Client: The target is a lipoate-protein ligase from an unclassified Arthrobacter.

Target sequence: MTSSMAFEQPDPLLHGEYKVHGGKLVVVDLDVVDGQFAHVSLSGDFFLEPDEALQDINRALTGLPESSTPAEISAAVSAALPADAVLFGFSADAVAVAVRRALSKASGGRTTSGRSSRRRSFPPTSM

Starting minibinder: QNSYYYRQRKVVATVDGYDFRIFYNDDGDAAAKITKDGKTYYAAVSKDYLPSNSPDYRKNEVKFKWSVKDGIFTATVEIDGKTITVTKEVQ

Folding the sequences together gives this model.
């Protein structure tokens, strides 16, 4: 066992949501660090198979330039998915919309705190 | 760490040669991917959950019903002219 890591960093500040027409809610929380996406967390009331694909998407988005277009974001998501992945109620394009919406709030001219209220006292979960 | 995705639960079972991967949540929603002999079928309790990345889902959509009572998941699927029941102890 190597040195333990401290978990003192705040949760991601940018929050984007997209309710897919005829589908489910897609939520993306992330930071921008050194002009790149960081600490990406995809969530929502969709289903996704296999379980690992959620983290595959998070990893694929991490490190992308903040200037990434919806098409570039969607392509990165699609490329990270296993060939037999099934997306129930959302799509790679929906993730891209949610990401760009999170970034639009960050760049949308807010003069007050940029702190998003996405963290609503959600209790810790256990599976 | 957002709790939205944590609500997905899964049941995996093989019955009559069908491999079931069933997803459900505490909000009463469920969907499934079912595979036999290289053919894939899809089920959902609503159109909102039909898979967006499978162009053949409409051709192979099947109906199912499900419940969880006292820690027992039960689903019944009508597929290939048969009625198949999946039962699993869950948390």
């Amino acid at each position: 066992m190597t040195s333990s890591m401290a978990f003192e960093q705040p949760d991601p500040l940018l929050h984007g949501e997209y309710k897919v027409h005829g589908g489910k809610l897609v939520v993306v929380d992330l930071d921008v660090v050194d002009g790149q996406f960081a600490h990406v967390s995809l969530s929502g009331d969709f289903f996704l198979e296999p379980d690992e694909a959620l983290q595959d998407i998070n990893r694929a988005l991490t490190g992308l330039p903040e200037s990434s277009t919806p098409a570039e974001i969607s392509a990165a998501v699609s490329a990270a998915l296993p060939a037999d992945a099934v997306l129930f109620g959302f799509s790679a394009d929906a993730v891209a919309v949610a990401v760009r919406r999170a970034l639009s709030k960050a760049s949308g001219g807010r003069t007050t705190s940029g702190r998003s209220s996405r963290r609503r006292s959600f209790p810790p979960t256990s599976m | 760490q957002n709790s939205y995705y944590y609500r997905q639960r899964k049941v995996v079972a093989t019955v009559d040669g069908y491999d079931f991967r069933i997803f459900y949540n505490d909000d009463g929603d469920a969907a499934a991917k079912i595979t036999k002999d290289g053919k894939t079928y899809y089920a959902a309790v609503s159109k909102d959950y039909l898979p967006s990345n499978s162009p053949d889902y409409r051709k192979n959509e099947v109906k199912f019903k499900w419940s969880v009572k006292d820690g027992i998941f039960t689903a019944t699927v009508e597929i290939d002219g048969k009625t198949i029941t999946v039962t699993k102890e869950v948390q």

Consultant: All structures and binding changes here are computed, and none is confirmed by measurement.

Client: What does the binder edit K10E do?

Consultant: Predicted affinity decreases sharply. Lys10, on the binder's first strand, forms salt bridges with the target's Glu49 and Asp51. Glutamate gives these up and puts negative charge near Glu49, probably turning attraction into repulsion.

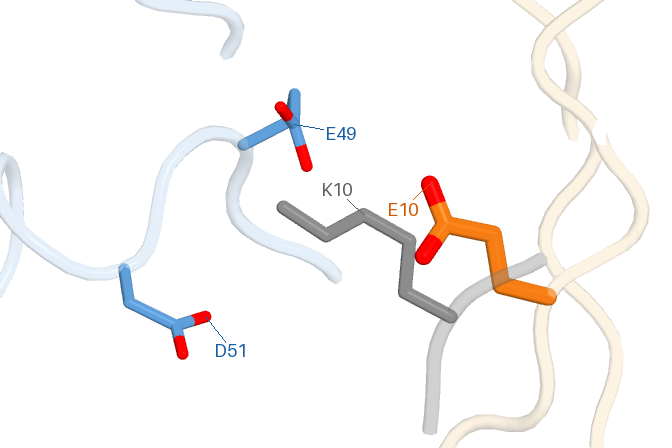
K10E is shown near target Glu49 and Asp51, with the old side chain gray, the new one orange and target residues blue. The close-ups each come from a single predicted structure, whose polar contacts are dashed; the text counts only contacts that most of the models share.

Client: What about N2D+P51V?

Consultant: That pair is computed to be strongly unfavorable. Binder position 2 makes no lasting contact either way. The loop residue Pro51 rests against target Val86 and Phe88, whereas valine only grazes Leu87 and Phe88. The binder moves, trading several contacts, so proline's shape may matter, though neither edit is isolated.

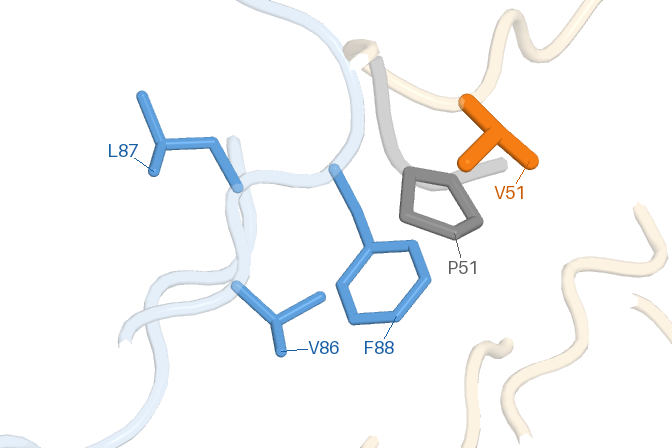
P51V is shown with target Val86, Leu87 and Phe88.

Client: And Y4N+Q8Y?

Consultant: It comes out behind in the prediction. Binder Tyr8 preserves Gln8's contact with target Phe47 and its hydrogen bond to the Leu48 backbone. However, Asn4 loses Tyr4's contact with target Val27, and binder Asp29 leaves Phe47. Reduced packing may explain the decline.

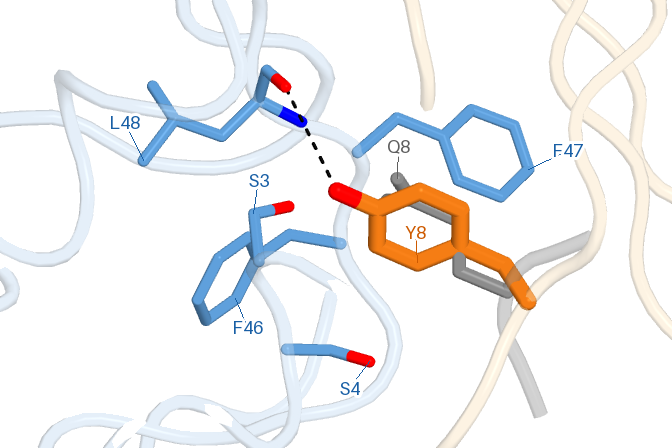
Q8Y is shown near target Phe46, Phe47 and Leu48, with the old binder overlaid on the new pose.

Client: How does A31L+S52W+Q91E fare?

Consultant: It is predicted to impair binding severely. Binder Leu31 touches target Phe47 and Phe88 as alanine does, and position 91 stays uninvolved. Binder Trp52 reaches target Val20 but loses serine's hydrogen bonds to the Leu87 and Phe90 backbones. Binder Lys10 and Lys33 also lose contacts, perhaps because the added bulk fits poorly.

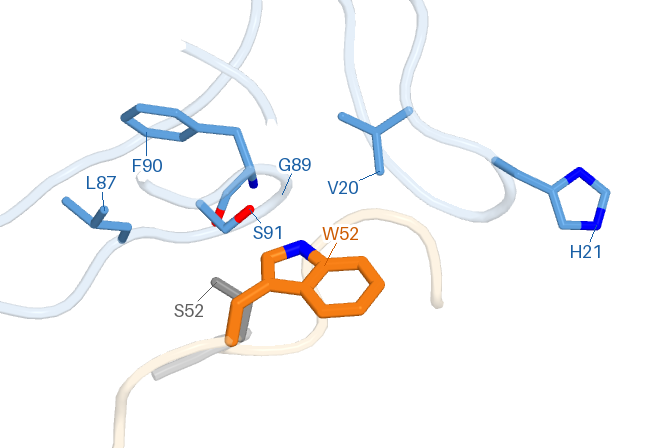
S52W is shown with target Val20, Leu87 and Phe90.

Client: What happens with S3T+Y24M?

Consultant: Predicted affinity decreases. Binder position 3 has no stable contact, and strand position 24 only brushes target Phe47 with either residue. Binder Tyr6 gains contact with target Asp45 while binder Pro51 loses Phe88, but these changes offer no clear explanation.

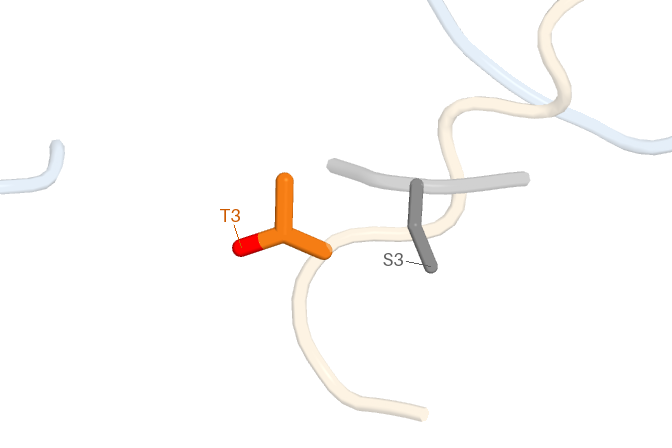
S3T is shown with the old binder overlaid on the new pose and no target residue close enough to draw.

Client: And N2H+P51E?

Consultant: This step falls far behind in the prediction. Binder His2 makes no lasting contact, and Glu51 only skims the target where proline sits against Val86 and Phe88. The binder repositions, its Tyr49 leaving target Phe46 and its Ser52 losing backbone hydrogen bonds. As with valine, losing proline's ring plausibly unsettles this loop.

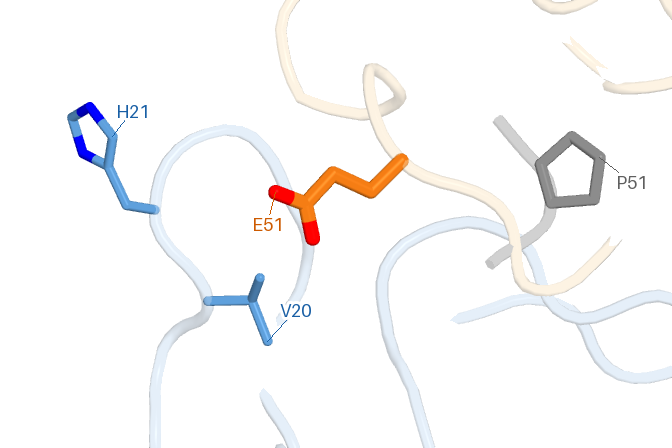
P51E is shown near target Val20 and His21, with the old binder overlaid on the new pose.

Client: What does V45S+L50Y do?

Consultant: Predicted affinity increases, making this the best design so far. Both edits lie in a binder loop, with position 45 uninvolved in binding contacts. Leu50 only grazes the target, whereas Tyr50 forms a backbone-to-backbone hydrogen bond with target Gly89. Binder Lys33 gains a salt bridge to target Asp84, while binder Lys10 loses its bridge to Glu49. Since the new hydrogen bond uses the backbone, the loop may simply sit better.

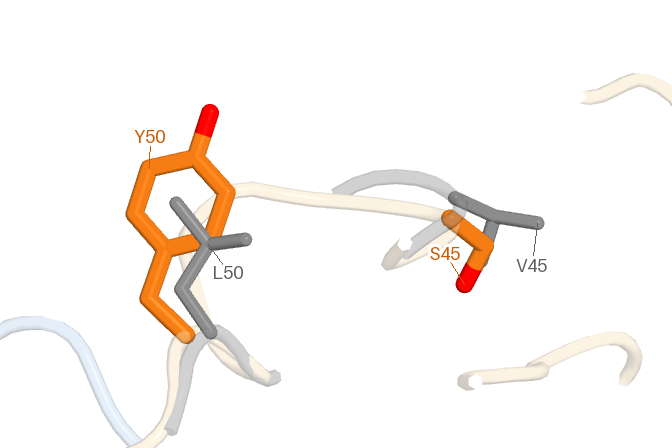
L50Y and V45S are shown with no target residue close enough to draw.

Client: With those carried forward, what about Q1E+Y6N+Y49P?

Consultant: The combination is computed to be highly unfavorable. Binder Tyr49 lies against target Lys24, Phe46, Phe47 and Phe88 and hydrogen-bonds to the Asp45 backbone. Proline can supply neither that aromatic surface nor the hydroxyl. Binder Asn6 keeps Phe46 and bonds to Gly44, but loses Leu54 and Leu48, while position 1 stays uninvolved. The binder moves and the previous step's new bonds disappear. Losing Tyr49 is the likeliest cause.

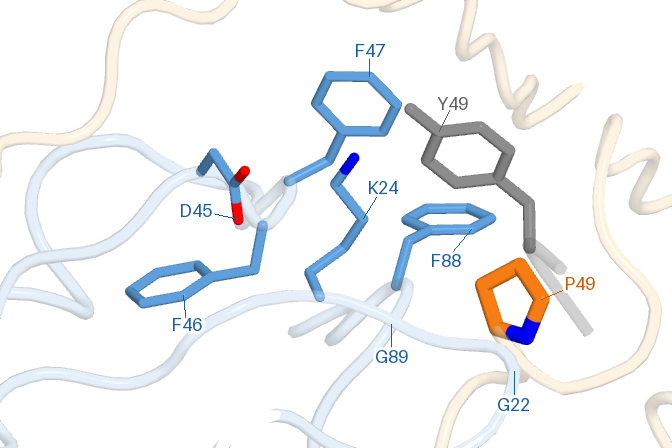
Y49P is shown with target Lys24, Asp45, Phe46, Phe47 and Phe88.

Client: And N25E+K33G+Y49F?

Consultant: It comes out far behind in the prediction, with no reliable placement of the binder, so the new contacts are unknown. The edits replace binder Asn25, which touches target Phe47, strip away the Lys33 side chain that engages target Asp84 and Val86, and remove Tyr49's hydroxyl. Any of these could contribute.

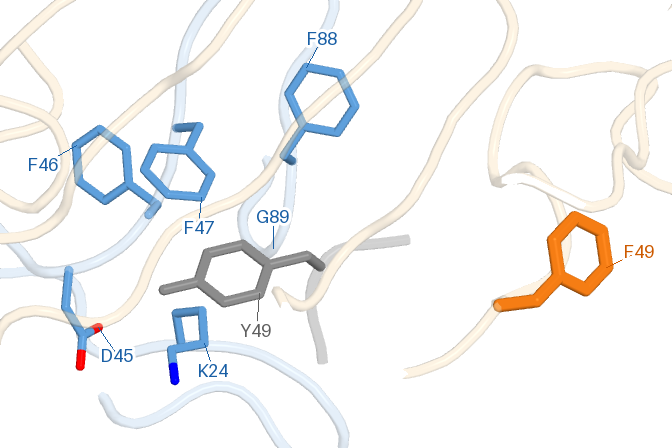
Y49F is shown near target Asp45, Phe46, Phe47 and Phe88, with the variant overlaid on the earlier design's pose.

Client: What about F23A alone?

Consultant: It is predicted to improve binding and becomes the best design so far. Phe23, on the binder's second strand, touches target Phe47, Glu49 and Phe88, while alanine keeps only Phe47. Lost contacts do not explain a gain, but the large ring may crowd this spot or shield Glu49 from water.

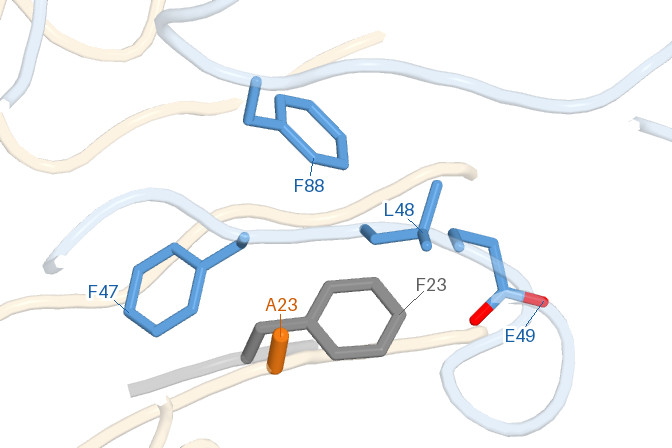
F23A is shown with target Phe47, Leu48, Glu49 and Phe88.

Client: Keeping Ala23, what does Y6K do?

Consultant: Predicted affinity is essentially unchanged, so the edit is not kept. The binder's loop residue Tyr6 touches target Ser43, Phe46 and Leu54, and lysine holds none of them. Those contacts apparently contribute little overall.

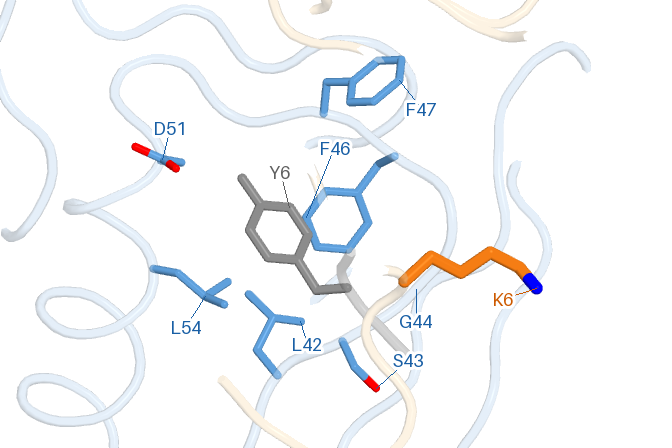
Y6K is shown with target Ser43, Phe46 and Leu54.

Client: How about Q8L+D48Q?

Consultant: Predicted affinity decreases steeply, and the modelled arrangement is too uncertain to read. Binder Gln8 touches target Phe47 and bonds to the Leu48 backbone, and leucine's side chain cannot hydrogen-bond. Binder Asp48 sits against target Gly23, where the longer, neutral glutamine may fit differently. The two effects cannot be separated.

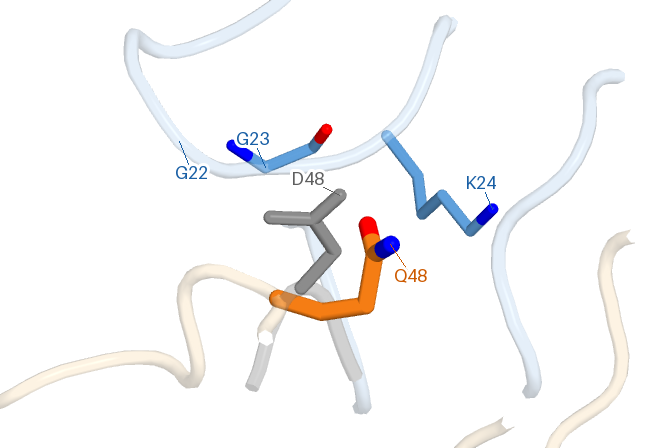
D48Q is shown with target Gly22, Gly23 and Lys24.

Client: And Y4I+K10R?

Consultant: The prediction is about level, so neither edit is kept. Binder Tyr4 now only brushes the target, and isoleucine makes no lasting contact. Binder Lys10 bridges to Asp51 and Glu52 on a target helix. Arginine keeps the Glu52 bridge and still touches Asp51, suggesting that either positive side chain serves.

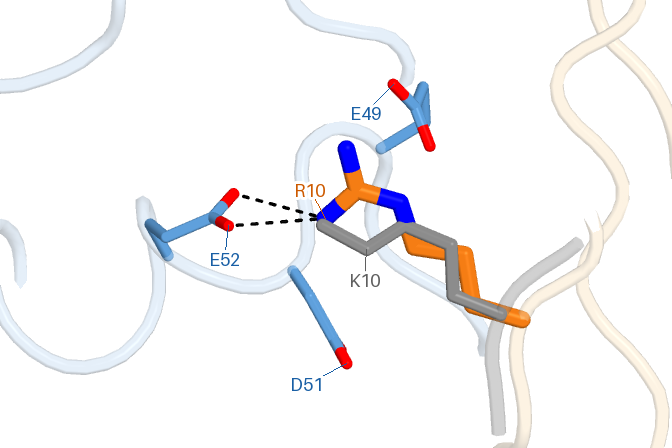
K10R is shown with target Glu49, Asp51 and Glu52.

Client: What happens with Y6S+S52I+E61W?

Consultant: It comes out ahead in the prediction and becomes the best design so far. The contacts do not explain why, since none of the new loop residues holds the target. Binder Tyr6's contacts vanish, as do Ser52's bonds to target Leu87 and Phe90 and Asn53's to Ala85 and Leu87. Those bonds appear dispensable here, and no single edit can take the credit.

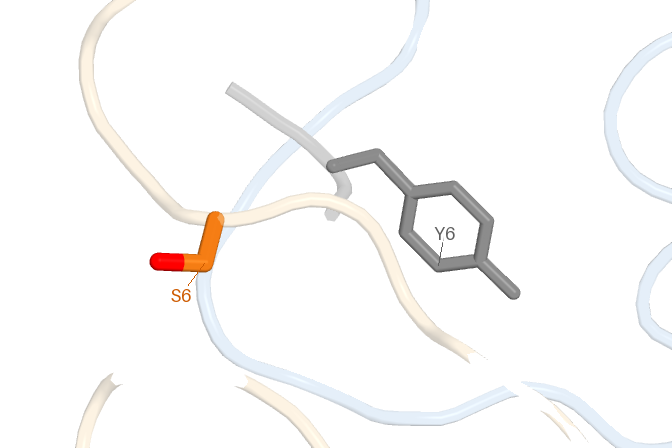
Y6S is shown with the old binder overlaid on the new pose and no target residue close enough to draw.

Client: On that design, what about Y4N+Q8Y+T40D?

Consultant: This is predicted to impair binding greatly. Binder positions 4 and 40 lack stable contacts before and after. Binder Tyr8 retains target Phe47 and Leu48 and adds Asp51, but the binder settles differently. Its bulk may be responsible, although Q8Y always comes with Y4N.

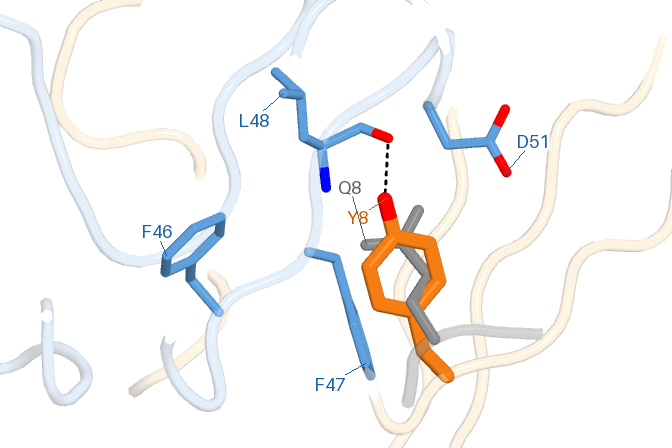
Q8Y is shown near target Phe47, Leu48 and Asp51, with the old binder overlaid on the new pose.

Client: And R21K+A30S+A43S?

Consultant: The step is computed to be very unfavorable. Binder Lys21 keeps arginine's salt bridge to target Glu49. Binder Ser30 only grazes the target, like alanine, and Ser43 loses a faint contact with Phe88. Elsewhere, binder Gln8 loses its Leu48 bond and Lys10 its Glu52 bridge. These strand edits may subtly disturb the sheet's fit.

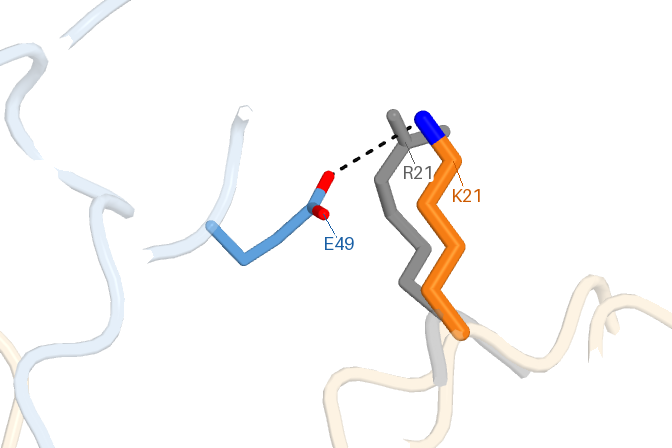
R21K is shown with target Glu49.

Client: Which design is best overall?

Consultant: The one carrying Y6S+F23A+V45S+L50Y+S52I+E61W. It is far ahead of the start in predicted affinity, with a confidently modelled interface.

Final sequence: QNSYYSRQRKVVATVDGYDFRIAYNDDGDAAAKITKDGKTYYAASSKDYYPINSPDYRKNWVKFKWSVKDGIFTATVEIDGKTITVTKEVQ

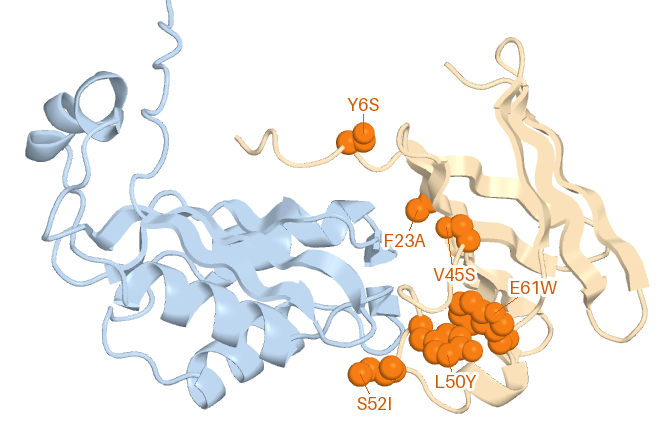
The final complex shows the target in pale blue, the binder in pale orange and the changed side chains as orange spheres.

Client: What does this target want from a binder?

Consultant: The predictions favor close coverage of target Phe47, Phe88 and Val86. The binder provides it with aromatic Tyr49 and Tyr42, the ring of Pro51, small Ala23 and Ala31, and polar Gln8, Asn25 and Asp29. Tyr49 and Gln8 also hydrogen-bond to the target backbone.

Around that patch, they favor positive side chains facing the target's acids: binder lysine or arginine at 10 for Asp51 and Glu52, Arg21 for Glu49, and Lys33 for Asp84. Binder position 6 tolerates losing its ring.

They disfavor negative charge at binder position 10 and a phenylalanine at 23. Replacing Gln8, Tyr49 or Pro51 also looks risky, though that evidence comes only from combined edits.